# Side-chain swaps in a minibinder against ThiS

The target is ThiS, a small sulfur-carrier protein of thiamine biosynthesis. The site covers an exposed face of its beta sheet, the neighboring loops and helical turns, and the C-terminal tail.

Target sequence: MTARVVLPGLLRDLADGAAELPVELEGPAPLADVLDLAFEPWPILASRIRDERGEIRRHVNVFVDGEDAKRAEGVRTEVGPQATVHVINAVSGG

Starting binder, 66 residues: SNPTANKILNFFLDEIDEIIEEQGDIEGAKRFVRNQVKQNRQIFEPETVQHMEDQMKKRIEEYENQ

Modelled complex:
């Protein structure tokens, strides 16, 4: 099954122009694992979204089917195998 | 209607409330709106983004009209 990580337009160049990154999942997985798989080819993109400890950066919000991961379990939030994950750059903090 | 976009819009409205109520920065809230419209233009349909923009601007106007 395919989950999708949708990128903000400002970051698409860091993923060779891709608007979204498909992730093959056999079942629910932690957001950390989904992002690891999605960003594996693009470490600079990964560094713009997660810090050196693997947490979502302060000015970034990641939504799993509309649920803000920072208001759930952060990078440990469960992602369904067909979920849509939206990455939003929220400049004034979130 | 796009349920995911509506949930993300609710997050944006909460951020606007925080910028204005906690930081006292109405101009910062306006910059936030412009930034979010620009970013979401490539993610959602034009009518969805227009709705988000309209709702965010309306929330700021409510503070300006107190």
């Amino acid at each position: 099954m395919t989950a999708r990580v949708v990128l903000p337009g400002l970051l698409r160049d860091l993923a060779d122009g891709a608007a979204e990154l498909p992730v093959e999942l056999e079942g629910p997985a932690p957001l950390a694992d989904v992002l690891d798989l999605a960003f594996e080819p693009w470490p600079i993109l990964a560094s713009r979204i997660r810090d050196e400890r693997g947490e979502i950066r302060r000015h970034v919000n990641v939504f799993v089917d509309g649920e803000d991961a920072k208001r759930a379990e952060g990078v440990r939030t469960e992602v369904g195998p067909q979920a849509t994950v939206h990455v939003i750059n929220a400049v004034s903090g979130g | 209607s796009n349920p995911t976009a509506n949930k993300i819009l609710n997050f944006f409205l909460d951020e606007i409330d925080e910028i204005i109520e906690e930081q006292g920065d109405i101009e910062g809230a306006k910059r936030f709106v412009r930034n979010q419209v620009k970013q979401n233009r490539q993610i959602f349909e034009p009518e969805t983004v227009q709705h988000m923009e309209d709702q965010m601007k309306k929330r700021i106007e409510e503070y300006e009209n107190q």

All structures and binding outcomes here are computed predictions, not measurements.

Binder helix 1 lies across target F63, H86 and I88 and reaches D65, G66 and R71. Helix 2 meets target V6, L10, N89 and S92. Each mutant is made from the baseline, meaning the best design so far, and compared with it. Swapped positions always belong to the binder.

## 1. E to N at position 15

This mutant is predicted to bind worse, so it is dropped. E15, on helix 1, has no steady target contact in the baseline, yet the asparagine version has no reliable bound pose. The swap removes a negative charge, but the contacts don't explain the loss.

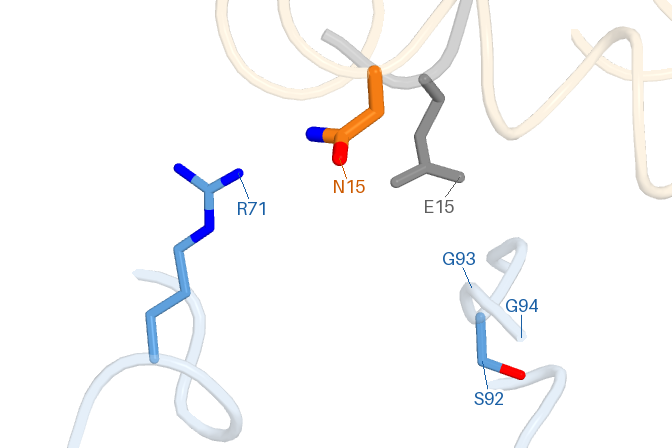
E to N at position 15, with the old side chain gray, the new one orange, and target R71, S92, G93 and G94 blue. Here and below, any dashes link polar atoms that lie close in one sampled model; the discussion ignores those that don't recur across predictions.

## 2. Q to L at position 39, N to R at position 40

Applied to the baseline, these swaps are predicted to disfavor binding. On helix 2, Q39 rests against target L10 and N89 and hydrogen-bonds to the N89 backbone, while N40 grazes target I88. Leucine cannot make that bond, and arginine adds bulk and charge beside a hydrophobic residue. Either could explain why the mutant cannot be placed confidently.

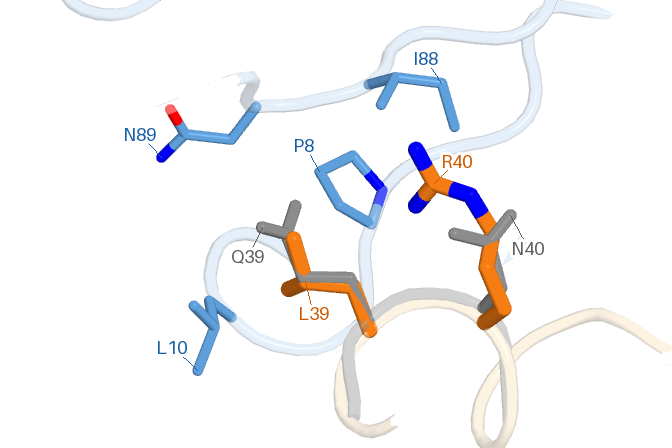
The swaps at positions 39 and 40, laid onto the baseline pose, with target P8, L10, I88 and N89.

## 3. Q to I at position 39, Q to H at position 42

The prediction classes this pair as affinity-reducing. No dependable complex emerges. Q42 only brushes target G9 and R12, so losing the hydrogen-bonding amide of binder Q39 is the more obvious suspect, though the two swaps aren't separated.

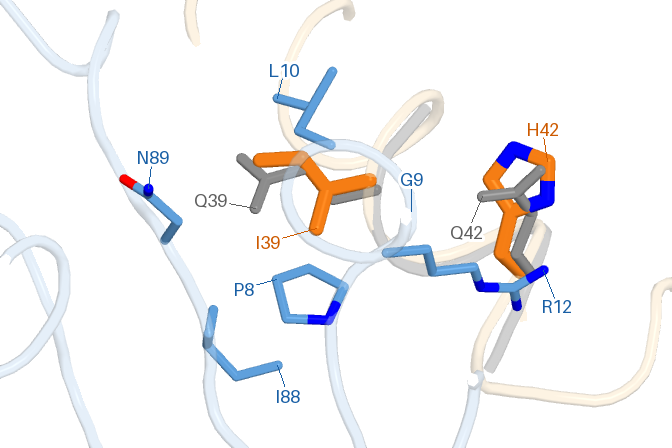
The swaps at positions 39 and 42, with target P8, G9, L10, R12, I88 and N89.

## 4. K to A at position 7

This swap is likely a setback for predicted binding. K7, on helix 1, lies against target G66 and hydrogen-bonds to the D65 backbone. Alanine's side chain has neither the reach nor the donor group, which may be why the pose becomes uncertain.

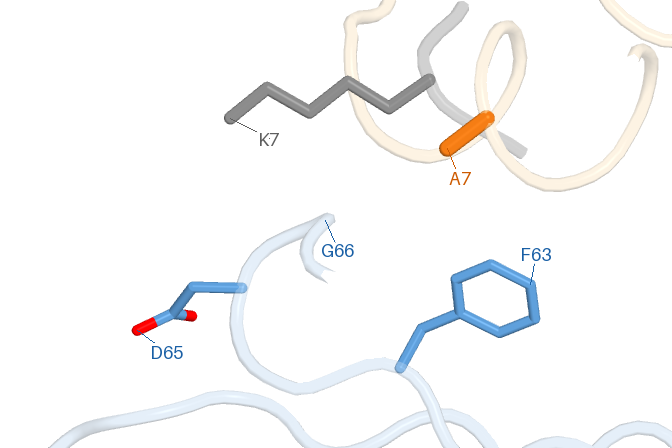
K to A at position 7, with target F63, D65 and G66.

## 5. F to Y at position 12, I to A at position 43

Introduced together, these swaps are a setback for modelled binding. In the baseline, F12 covers target I88 and I43 meets target V6. The mutant, which has no trustworthy pose, adds a hydroxyl at one greasy contact and trims the other. Either might hurt.

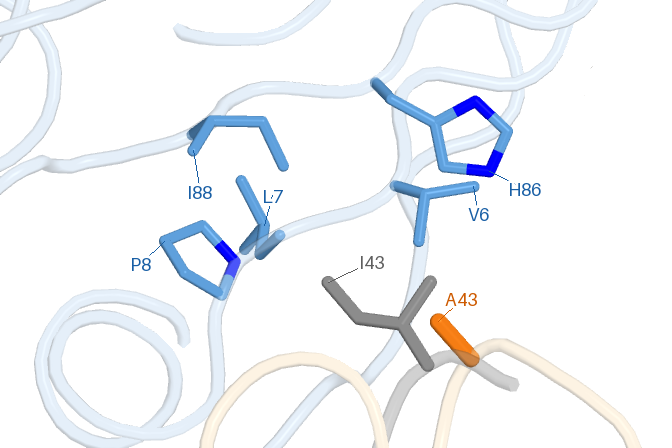
I to A at position 43, with target V6, L7, P8, H86 and I88.

## 6. F to H at position 44

The histidine mutant is a drop, with weaker predicted binding. F44 sits in the loop after helix 2, against target H86. Histidine keeps a ring but is smaller and more polar, and the binder's placement becomes doubtful. A ring alone seems insufficient.

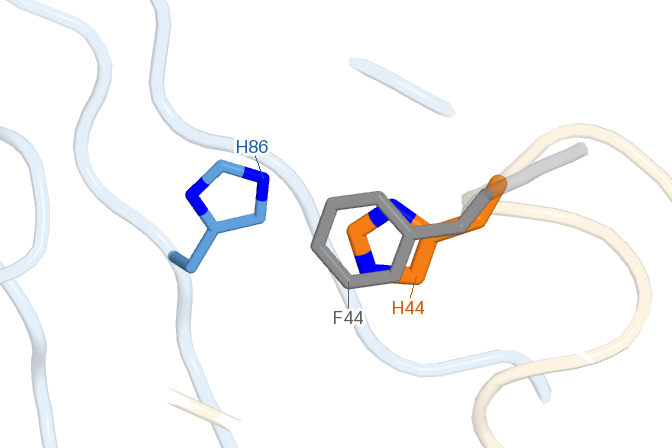
F to H at position 44, with target H86.

## 7. E to D at position 15

On the baseline, this swap is computed to disfavor binding. Aspartate keeps the charge on a shorter side chain and, like asparagine, gives no convincing complex. Reach may matter, but baseline E15 has no steady contact to confirm that.

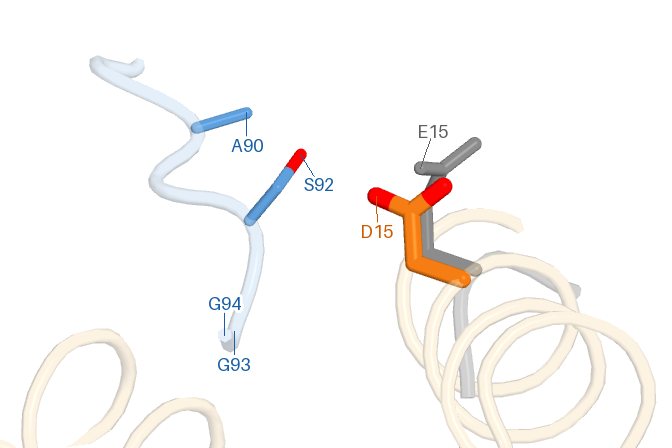
E to D at position 15, with target A90, S92, G93 and G94.

## 8. F to W at position 11, E to H at position 15

This mutant comes out as affinity-reducing in the prediction. F11, on helix 1, fits against target N61, F63 and A90, where tryptophan could be too bulky. However, the new pose is unreliable, and replacing binder E15 has already hurt on its own, so tryptophan can't be singled out.

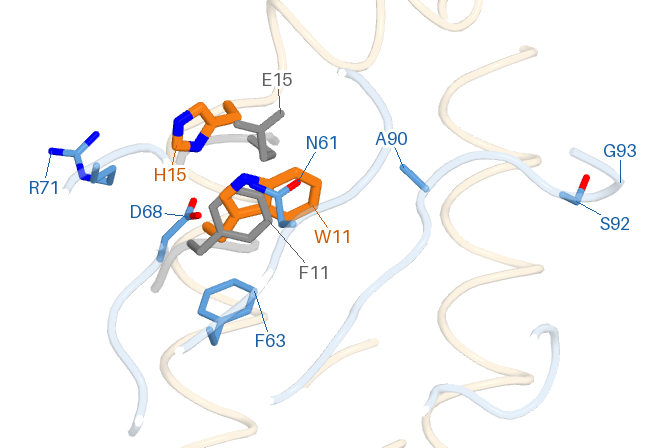
The swaps at positions 11 and 15, with target residues including N61, F63, R71 and A90.

## 9. F to Y at position 11, F to D at position 44

Expect a setback from this pair. Tyrosine adds a hydroxyl to the ring facing target N61 and F63, while aspartate replaces the ring on target H86 with a small charged group. Both contacts become more polar, plausibly at the cost of packing, and no clear binding mode remains.

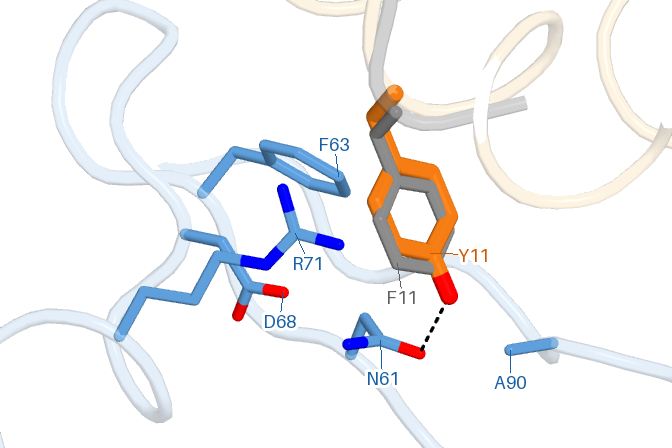
F to Y at position 11, with target N61, F63, D68, R71 and A90.

## 10. Q to Y at position 39

In this binder, tyrosine is a predicted setback for binding. The mutant lacks a well-defined pose, and this time position 39 changes alone. Glutamine's slim, flexible amide probably reaches the target N89 backbone in a way that a rigid phenol cannot.

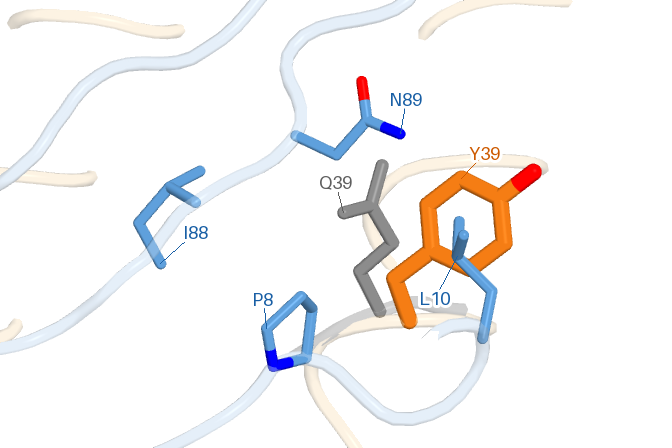
Q to Y at position 39, with target P8, L10, I88 and N89.

## 11. D to E at position 14

The glutamate mutant shows no real gain or loss in predicted binding. Both acids form a salt bridge from helix 1 to target R71, whose flexible side chain presumably accommodates the extra length. The baseline keeps D14.

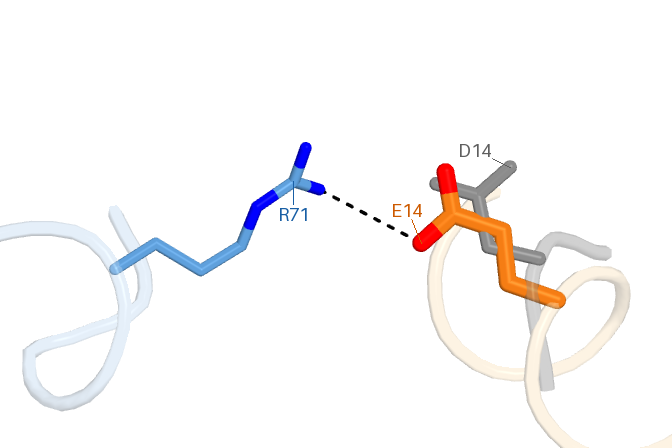
D to E at position 14, with target R71.

## 12. F to Q at position 44

Applied to the baseline, this swap is expected to disfavor binding. Glutamine lacks the broad nonpolar face that F44 presents to target H86, and the complex is no longer modelled with confidence. As with histidine, a polar replacement appears to suit this contact poorly.

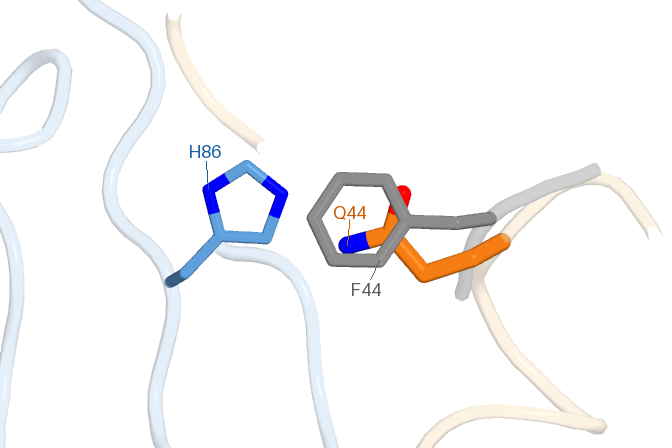
F to Q at position 44, with target H86.

## 13. T to I at position 4

The prediction classes this mutant as strongly affinity-enhancing, and it becomes the baseline. T4, early in helix 1, only skims target D65, G66 and H86, whereas I4 packs against D65. Isoleucine keeps the beta branch but trades the hydroxyl for more hydrocarbon, which probably fills this edge of the interface better. It may also steady the helix.

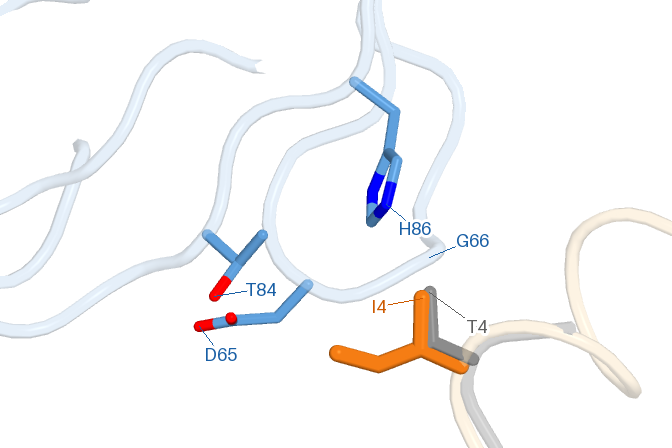
T to I at position 4, with target D65, G66, T84 and H86.

## 14. I to M at position 19

This swap is likely a wash for modelled binding. Both side chains lean from helix 1 onto S92 in the target's tail, so that contact seems to tolerate either a branched or a linear hydrophobic residue. I19 stays.

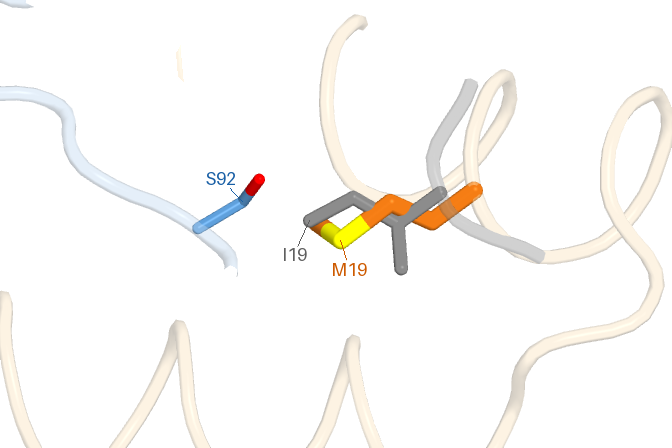
I to M at position 19, with target S92.

## 15. F to Y at position 11, D to M at position 14

Together, these swaps are a large setback for predicted binding. Y11 still touches target N61 and F63 and adds a hydrogen bond to N61, but loses A90. M14 lies against target R71 without the salt bridge. The new bond apparently doesn't cover the losses, though the blame can't be divided between the swaps.

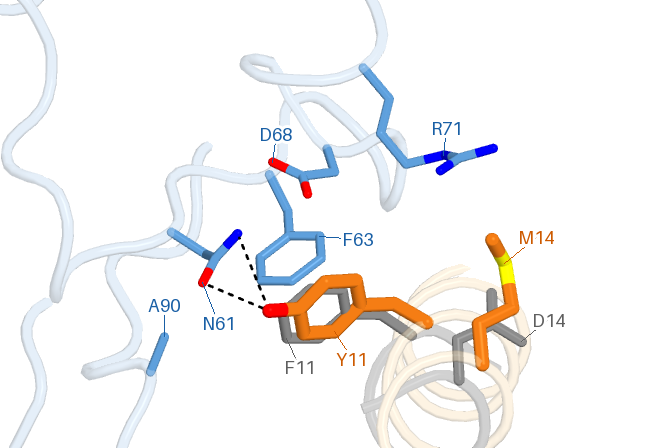
The swaps at positions 11 and 14, with target N61, F63, D68, R71 and A90.

## 16. F to I at position 44

Drop this mutant, as it is predicted to bind far worse. With isoleucine replacing the ring against target H86, no credible pose is found. Hydrophobicity alone therefore looks inadequate. Taken with histidine and glutamine, this suggests a need for a side chain that is both flat and nonpolar.

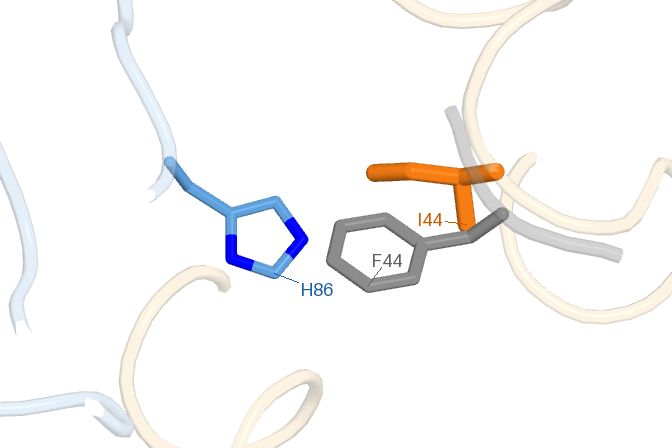
F to I at position 44, with target H86.

## 17. N to F at position 40

On the baseline, this swap favors predicted binding and is carried forward. F40, like N40, makes only glancing contact with target I88, so the local contacts explain little.

Elsewhere, binder I8 gains target G66, and binder F11 trades target A90 for D68 and R71. Binder K7 loses its hydrogen bond to target D65, and binder I19 leaves target S92. The larger ring may help by shifting how the binder sits.

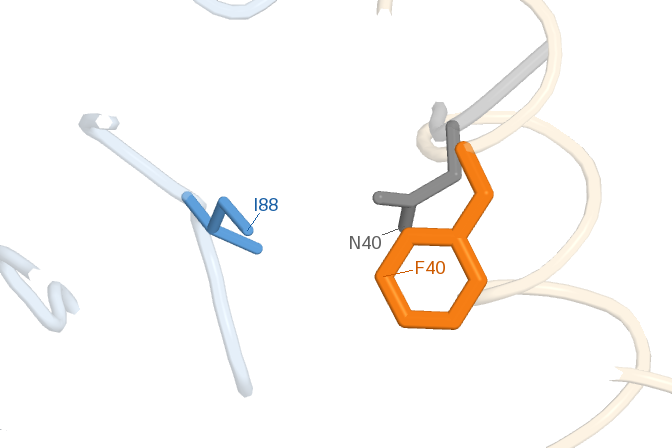
N to F at position 40, with target I88.

## 18. I to N at position 4

This mutant is computed to be affinity-reducing, so I4 stays. N4 still meets target D65, and binder K7 even regains its hydrogen bond to that residue's backbone. With both threonine and asparagine trailing isoleucine, nonpolar bulk here seems worth more than that bond.

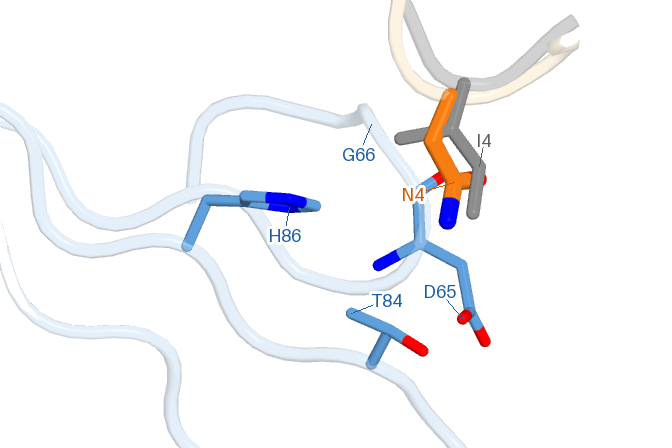
I to N at position 4, with target D65, G66, T84 and H86.

## 19. Q to L at position 36, Q to D at position 42

This pair is likely an improvement in predicted binding, and both swaps are kept. Q36, which initially hydrogen-bonds to target N89, only grazes I88 through V91 in this baseline, and L36 touches I88 and A90 just as lightly. D42 retains the hydrogen bond from its own backbone to target R12, adds packing against P8 and G9, and hydrogen-bonds to the G9 backbone.

Binder F32 also gains target A90 and S92, and binder N35 bonds to the target N89 backbone, while binder I43 loses target I88. A short carboxylate suits the exposed backbone at the start of a helix, as at target G9, but neither swap is tested alone.

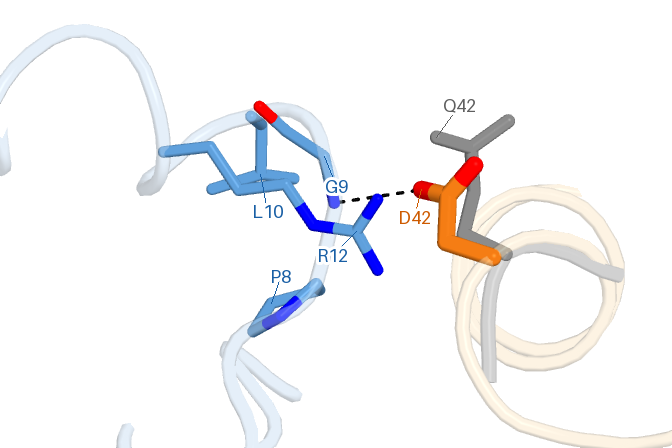
Q to D at position 42, with target P8, G9, L10 and R12.

## The resulting design

The best design carries I4, L36, F40 and D42. It has a confidently modelled interface and is predicted to bind far better than the start.

Final sequence: SNPIANKILNFFLDEIDEIIEEQGDIEGAKRFVRNLVKQFRDIFEPETVQHMEDQMKKRIEEYENQ

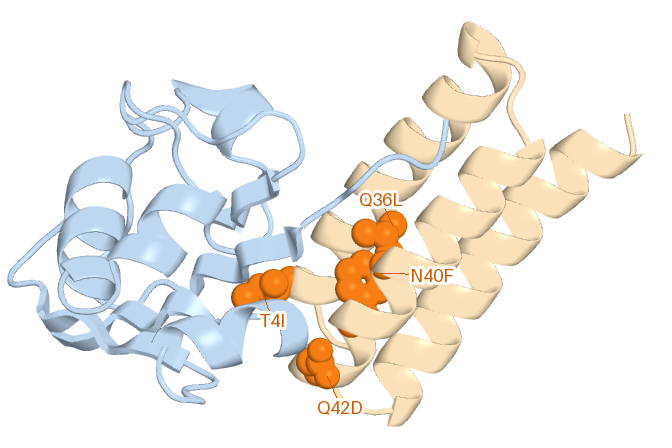
The final complex, with the target pale blue, the binder pale orange, and side chains that differ from the start as orange spheres.

## What ThiS wants from a binder

The predictions favor a nonpolar center, with binder I8, F11, F12, F40 and F44 covering target F63, H86 and I88, and binder I43 against target V6 and P8. The clearest preferences are isoleucine at position 4 and phenylalanine at position 44.

Around that center, they favor well-placed polar groups: binder K7 by target G66 and E67, and binder Q39 on the target N89 backbone. Binder D14 and E15 both pair with target R71 in the final model. Either acid serves at position 14, while position 15 does best with glutamate. L36 and D42 are favored as a pair.

The predictions argue against shortening K7 or E15, replacing Q39 with a hydrophobic or aromatic residue, making position 4 polar, or giving up F44's flat nonpolar ring. Larger rings at position 11 also fare poorly, though they appear only alongside other swaps.